Minibinder design against ribosomal protein uL30

The target was large ribosomal subunit protein uL30 from Roseiflexus castenholzii.

Target sequence: MSKLKITYRKSAIGYSHDQKATIRSLGLRRLNSVVVHDDTPTIRGMIFKVRHLVSVEELPDRDAPADHPGDDMKR

Starting minibinder: SEEEEDRNFALIQRVGLEVVALVRQGDLRAARRRIRRMARAVELRVLRRAAMIMRDVAESFPGDPNFAIAHRLFEEIAREAEAQ

Modelled complex:
């Protein structure tokens, strides 16, 4: 499962109430604080709304090539 | 502590918004009074951080002189507090 590392870079002073609310909803409590969220369309939509206030680092998914999980080891 | 730093940032943000609103109204006396009230309630480092944040805000909105005025008021009062 992919994760997004979001860092609060610029104060929301001067920006819309919706952008301020989005910063709070992401859990960014002060400048330079960092949160990690699942990479979902909802989270990406929130990030896009405040893209000028945050930095985003995509954290690599664990390499999980399709292993063949063995459940055929009967006796 | 992280709780103290969270409270300090929340205060900076609230006072910053209040000061900009007062500057927009042309009430610079009230704007200074608000910053001085904050200055009495926080350490000098918090007041300096507020001035730095307001500088960054002013740089983000160069077409709106009220942010630049607000920043200069924070700088003025931070310098007063430093000089005591």
């Amino acid at each position: 499962m992919s994760k997004l590392k979001i860092t609060y870079r610029k104060s929301a002073i001067g920006y819309s109430h919706d952008q301020k609310a989005t910063i709070r909803s992401l859990g960014l409590r002060r400048l330079n604080s960092v949160v990690v969220h699942d990479d979902t369309p909802t989270i990406r939509g929130m990030i896009f709304k405040v893209r000028h206030l945050v930095s985003v680092e995509e954290l690599p998914d664990r390499d999980a090539p399709a292993d063949h999980p063995g459940d055929d080891m009967k006796r | 502590s992280e709780e103290e730093e969270d409270r300090n940032f929340a205060l900076i943000q609230r006072v910053g918004l209040e000061v900009v609103a007062l500057v927009r109204q042309g009430d610079l006396r009230a704007a200074r009074r608000r910053i001085r009230r904050m200055a009495r309630a926080v350490e000098l480092r918090v007041l300096r951080r507020a001035a730095m944040i307001m500088r960054d805000v002013a740089e983000s909105f160069p077409g709106d002189p009220n942010f630049a005025i607000a920043h200069r008021l924070f700088e003025e009062i931070a310098r007063e507090a430093e000089a005591q």

All structures and changes in binding described here were predicted by computation, and none was checked by measurement.

1. The first round combined D6E, I53Q and F61M. In the starting binder, Asp6 on helix 1 formed salt bridges with target Arg29 and Arg30, Ile53 on helix 3 rested against target Leu31, and Phe61 in a loop covered target Gly14 and Tyr15. The variant was predicted to bind far less strongly, so the starting sequence remained the working design. The model could not place the variant reliably, and the loss could not be assigned to any one swap.

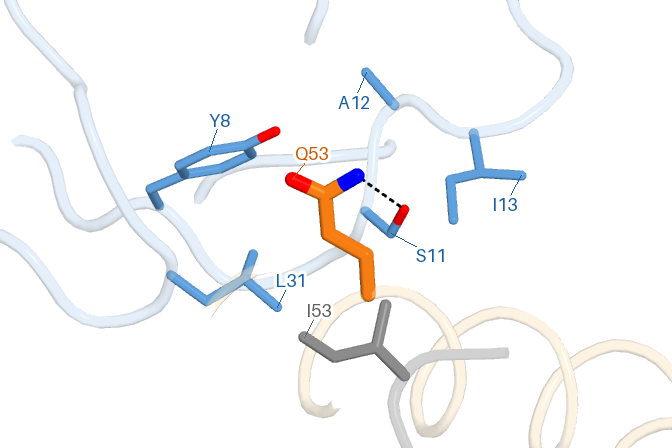
I53Q near target Tyr8, Ile13 and Leu31, with the old side chain in gray, the new one in orange and target residues in blue. Dashes in these pictures mark polar contacts in a single prediction; a bond that most other predictions lack is treated as absent in the text.

2. F61R put a flexible, charged side chain in place of the binder's loop ring, which lay against target Gly14 and Tyr15. Under this swap the modelled interface became much weaker, and Phe61 stayed. No dependable pose emerged. Glycine leaves the backbone exposed, and a flat, nonpolar ring may have covered that surface and the neighboring tyrosine better than arginine could.

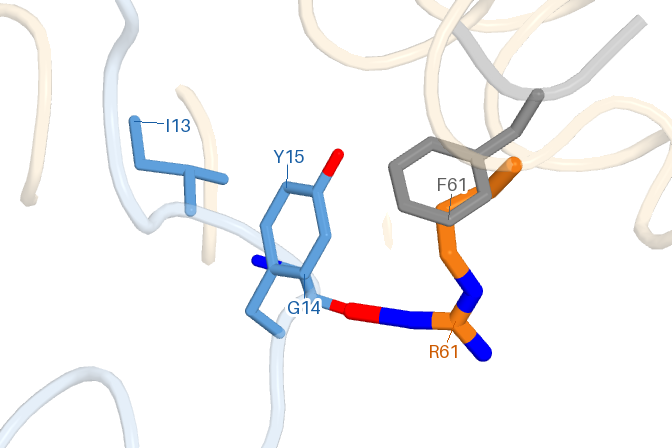
F61R with target Ile13, Gly14 and Tyr15.

3. I12F enlarged a residue on binder helix 1 that only grazed target Ile13. The working design was predicted to remain by far the better binder, and the swap was dropped. The variant's placement was uncertain, and so slight an original contact did not explain the result. There may have been no room for a ring at this edge of the interface.

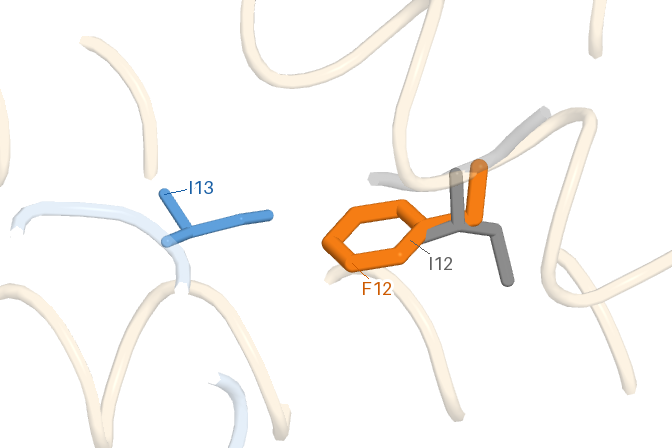
I12F with target Ile13.

4. E5D, F9V and M54Y were made together. On binder helix 1, Glu5 leaned on target Arg30 and Phe9 sat against target Tyr8, Arg30 and Leu31, while Met54 on helix 3 just brushed target Ile13. The set was predicted to be highly detrimental to binding and was discarded. It gave no trustworthy contacts. Valine may have been too small to replace the ring, but the other swaps could also have contributed.

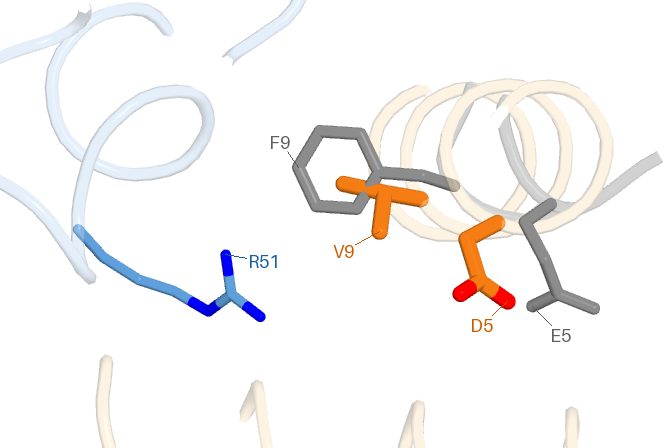
F9V and E5D with target Arg51, the old binder overlaid on the new pose.

5. This round combined F9W, L17Q and F61L. Binder Phe9 touched target Tyr8, Arg30 and Leu31, binder Leu17 farther along helix 1 touched target Ile13 and Lys20, and binder Phe61 met target Gly14 and Tyr15. The variant was expected to bind less strongly and was not kept. Its pose was unresolved, and with three nonpolar contacts altered at once, the cause remained open.

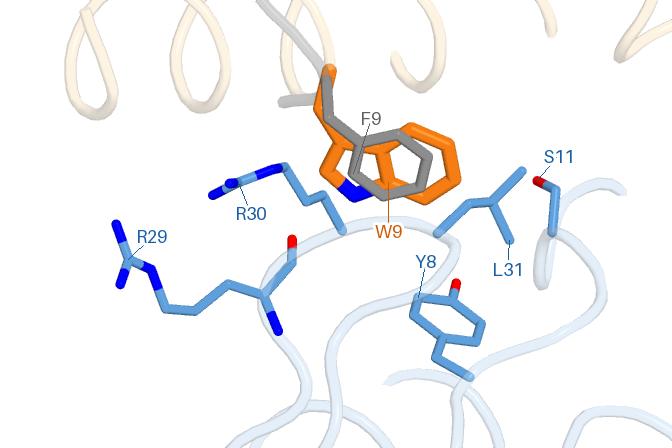
F9W with target Tyr8, Ser11, Arg29, Arg30 and Leu31.

6. F9D placed a short acid where the binder's ring had met target Tyr8, Arg30 and Leu31. The computed interface became far weaker, and the swap was rejected. No reliable complex was obtained. Despite the nearby target arginine, a negative charge apparently could not make up for the lost aromatic surface.

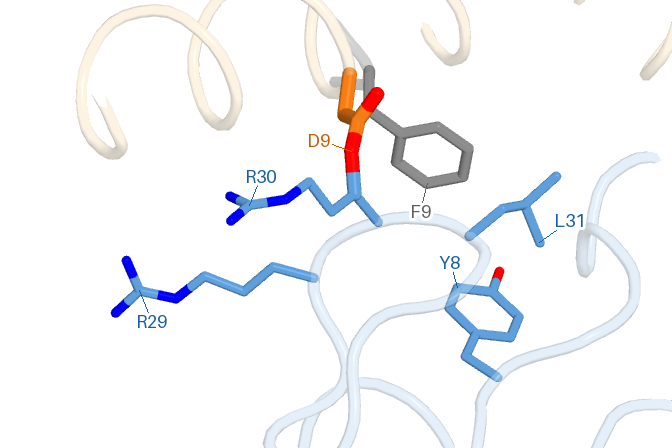
F9D with target Tyr8, Arg29, Arg30 and Leu31.

7. F9Y added a hydroxyl to the same binder ring beside target Tyr8, Arg30 and Leu31. The variant was predicted to outperform the working design as a binder and took its place. Tyr9 kept the ring's packing and added a hydrogen bond to target Tyr8. Elsewhere, binder Glu2 gained a salt bridge with target Arg30, while binder Gln13 lost its hydrogen bonds to target Tyr8 and Ser11. With the aromatic contact intact, the new polar interactions presumably outweighed those lost.

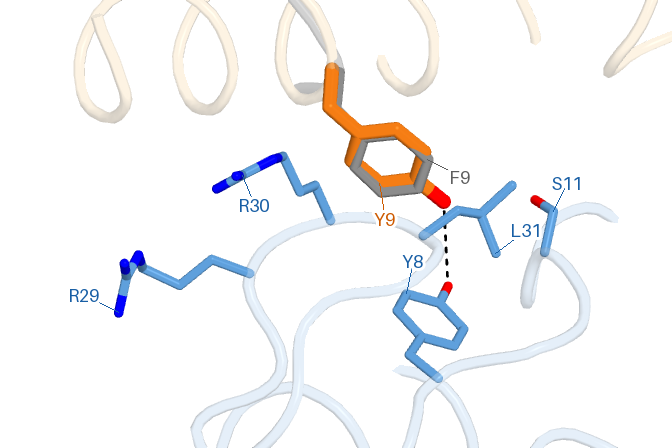
F9Y with target Tyr8, Ser11, Arg29, Arg30 and Leu31.

8. F61L exchanged the binder's ring over target Gly14 and Tyr15 for a smaller, branched side chain. The prediction was that this was probably detrimental to binding, so Phe61 was retained. Leu61 still touched both target residues. Binder Asp6 gained packing against target Arg30 and binder Tyr9 a hydrogen bond to target Ser11, but binder Leu17 lost contact with target Ile13. These mixed changes gave no clear explanation, though leucine may have covered the patch less fully.

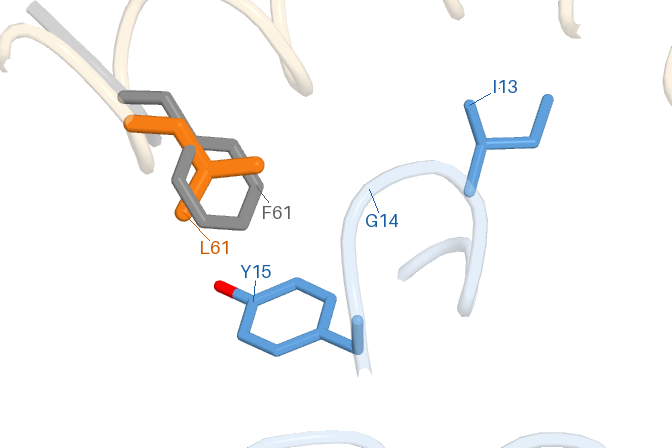
F61L with target Ile13, Gly14 and Tyr15.

9. E2W replaced the acid near the start of binder helix 1, which paired with target Arg30. The variant was predicted to bind much less strongly and was set aside. It had no well-defined pose. Tryptophan cannot form a salt bridge, so loss of the charge pair was a plausible cause.

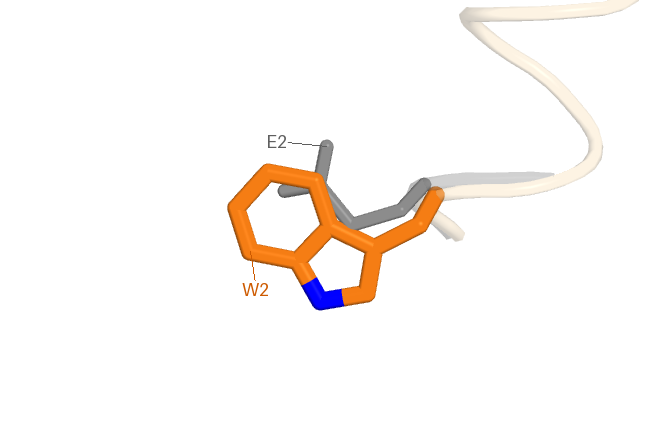
E2W, with the old binder overlaid on the new pose.

10. E2Y, Y9L and S60D came together. Binder Glu2 paired with target Arg30, and binder Tyr9 hydrogen-bonded to target Tyr8 while packing against it, Arg30 and Leu31. Ser60 on binder helix 3 hydrogen-bonded to target Lys10. Under these swaps the modelled interface became far weaker, and the working design was unchanged. The new contacts could not be established. Losing both an acid and a ring near target Arg30 may have mattered, but the round isolated none of the three swaps.

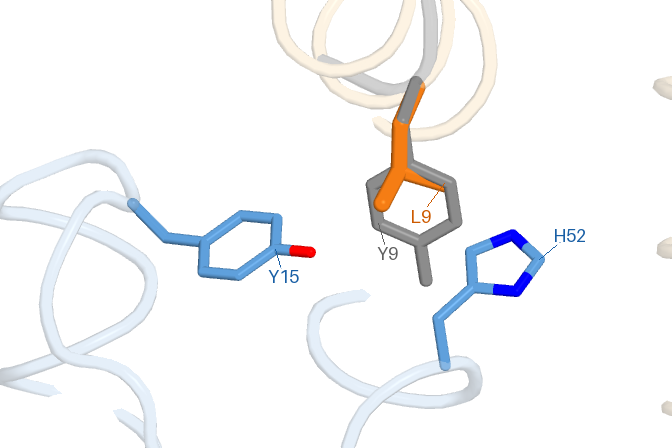
Y9L with target Tyr15 and His52, the old binder overlaid on the new pose.

11. The next set was Y9F, A41R and S60I. Binder Tyr9 and Ser60 hydrogen-bonded to target Tyr8 and Lys10, respectively, whereas Ala41 on binder helix 2 had no consistent contact with the target. The working design was expected to remain much the better binder and was retained. The variant could not be positioned with confidence. Phenylalanine had fitted position 9 in the starting design, which cast some suspicion on the other two swaps without separating them.

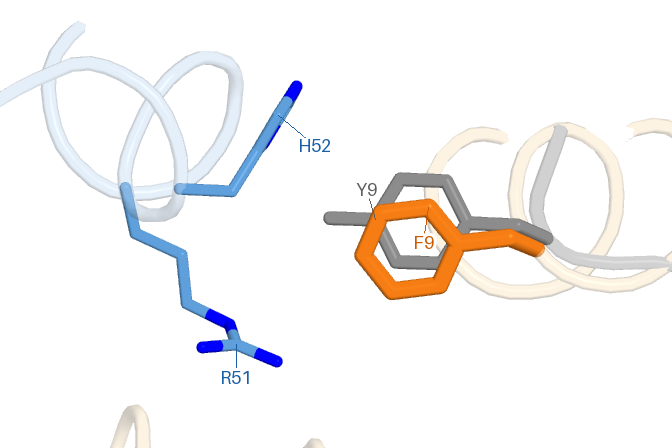
Y9F with target Arg51 and His52, the old binder overlaid on the new pose.

12. Y9W enlarged the binder ring that hydrogen-bonded to target Tyr8 and lay against target Arg30 and Leu31. It was computed to be strongly detrimental to binding and was dropped. No convincing pose was found. Being aromatic was apparently not enough, and the fused rings may have been too bulky for a site that accepted phenylalanine and tyrosine.

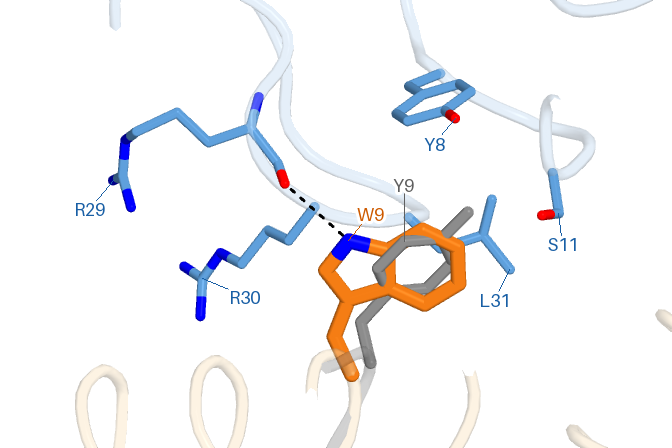
Y9W with target Tyr8, Arg30 and Leu31, the old binder overlaid on the new pose.

13. F67I changed a ring on binder helix 4 that rested on target Gly14. The variant was predicted to bind far less strongly, so Phe67 stayed. Its binding geometry was uncertain. Branched isoleucine may have failed to reach the exposed target backbone, or may have altered the binder's own packing.

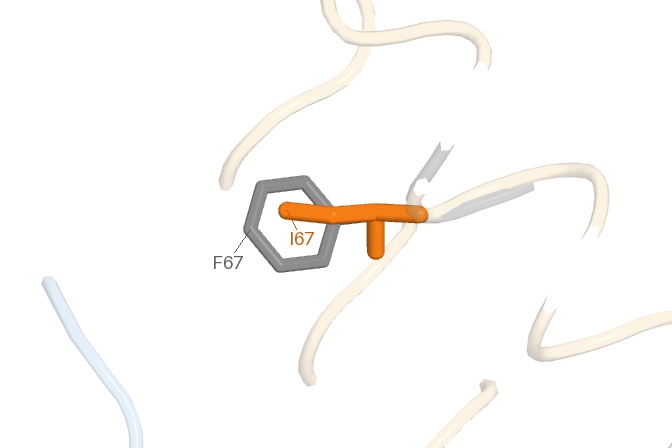
F67I, with the old binder overlaid on the new pose.

14. Y9E substituted a flexible acid for the binder ring contacting target Tyr8, Arg30 and Leu31. The predicted interface became much weaker, and the swap was not kept. Although no firm contacts could be read, the result agreed with F9D in suggesting that this site needed a ring's packing more than a negative charge.

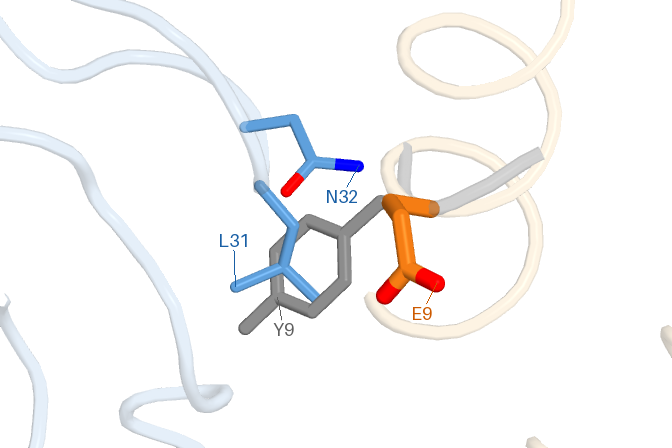
Y9E with target Leu31 and Asn32, the old binder overlaid on the new pose.

15. Q13I put a nonpolar side chain on binder helix 1, where Gln13 touched the target's Ile13. The working design was predicted to be the better binder by a wide margin and stayed in place. The variant had no reliable placement. Binder Gln13 had earlier reached target Tyr8 and Ser11, so its surroundings may have been too polar for a side chain unable to hydrogen-bond.

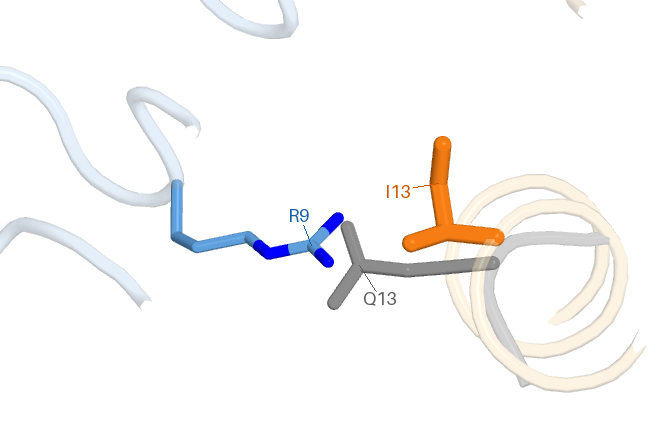
Q13I with target Arg9, the old binder overlaid on the new pose.

16. D6E, now on its own, lengthened the binder acid that bridged target Arg29 and Arg30. It was expected to be very detrimental to binding, and Asp6 was retained. The model gave no dependable arrangement. Since the charge was unchanged, the extra methylene may have put the carboxylate out of position for engaging both arginines.

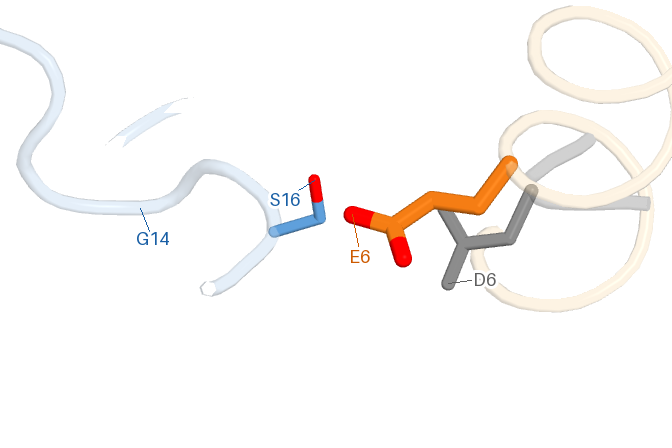
D6E with target Gly14 and Ser16, the old binder overlaid on the new pose.

17. E2Q turned the binder acid paired with target Arg30 into a neutral amide of similar size. The variant was predicted to bind far less strongly and was discarded. Its contacts were unresolved, but together with E2W the result suggested that position 2 depended on its negative charge.

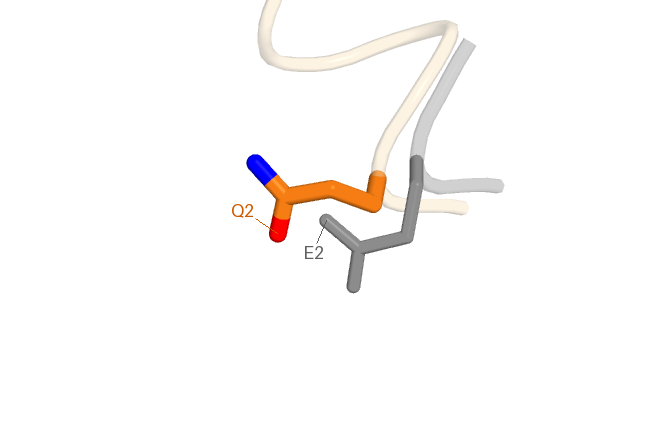
E2Q, with the old binder overlaid on the new pose.

18. Q13E turned the binder amide lying against target Ile13 into an acid. Under this swap the modelled interface became stronger, and the variant became the working design, carrying F9Y and Q13E. Binder Glu13 kept the contact with target Ile13 and added a salt bridge to target Arg24. The gain likely came from adding a complementary charge with little change in shape.

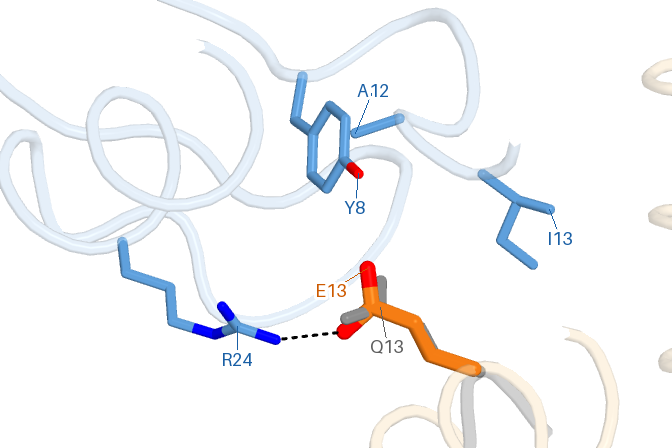
Q13E with target Tyr8, Ala12, Ile13 and Arg24.

19. Y9F, L17D and S60D were combined. Binder Tyr9 hydrogen-bonded to target Tyr8 and touched target Arg30 and Leu31, binder Leu17 lay against target Ile13 and Lys20, and binder Ser60 hydrogen-bonded to target Lys10. The variant was predicted to outperform the working design as a binder, and all three swaps were kept. Phe9 packed against target Tyr8, Arg29, Arg30 and Leu31. Asp17 still touched target Ile13, and formed a hydrogen bond to the backbone of target Gly14 and a salt bridge with target Lys20. Asp60 made a salt bridge with target Lys10 and a hydrogen bond to target Tyr15. Binder Glu13 also gained hydrogen bonds to target Tyr8, Ser11 and the backbone of Ala12. Pairing acids with both lysines may have helped, and removing the tyrosine hydroxyl may have made room for Glu13, but no single swap could be credited.

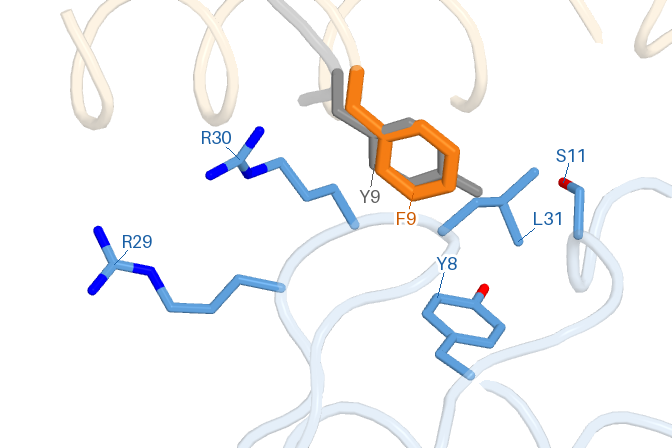
Y9F with target Tyr8, Ser11, Arg29, Arg30 and Leu31.

The design from round 19 was the best overall and was predicted to bind far better than the start. It carried Q13E, L17D and S60D, with position 9 back at its original phenylalanine.

Final minibinder: SEEEEDRNFALIERVGDEVVALVRQGDLRAARRRIRRMARAVELRVLRRAAMIMRDVAEDFPGDPNFAIAHRLFEEIAREAEAQ

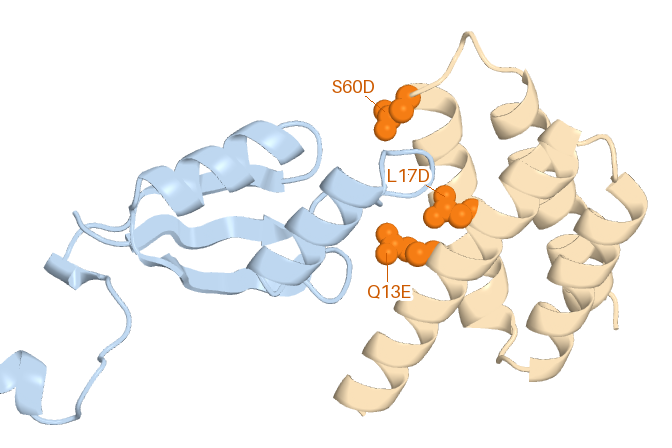
The whole final complex, with the target in pale blue, the binder in pale orange and side chains that differ from the start as orange spheres.

Against this target, the predictions favored acidic side chains arranged around a few closely fitted nonpolar contacts. Binder helix 1 carried much of the interface. Glu2 paired with target Arg30, Glu5 lay against the same arginine, and the shorter Asp6 engaged both target Arg29 and Arg30. Binder Glu13 hydrogen-bonded to target Tyr8, Ser11 and Ala12, although its salt bridge to target Arg24 was absent from the final model. Binder Asp17 and Asp60 paired with target Lys20 and Lys10, respectively, and were favored only as part of a combined change.

For the nonpolar contacts, the predictions favored phenylalanine or tyrosine at binder position 9, against target Tyr8, Arg30 and Leu31. They also favored phenylalanine at binder positions 61 and 67 over target Gly14, though the preference over leucine at 61 was uncertain. On binder helix 3, Ile53 covered target Leu31 while Met54 and Val57 met target Ile13, but none of these was varied alone. The changes to avoid in the binder, on these predictions, were removing the charge at 2, lengthening the acid at 6, and placing an acid or tryptophan at 9, phenylalanine at 12, isoleucine at 13 or 67, or arginine at 61.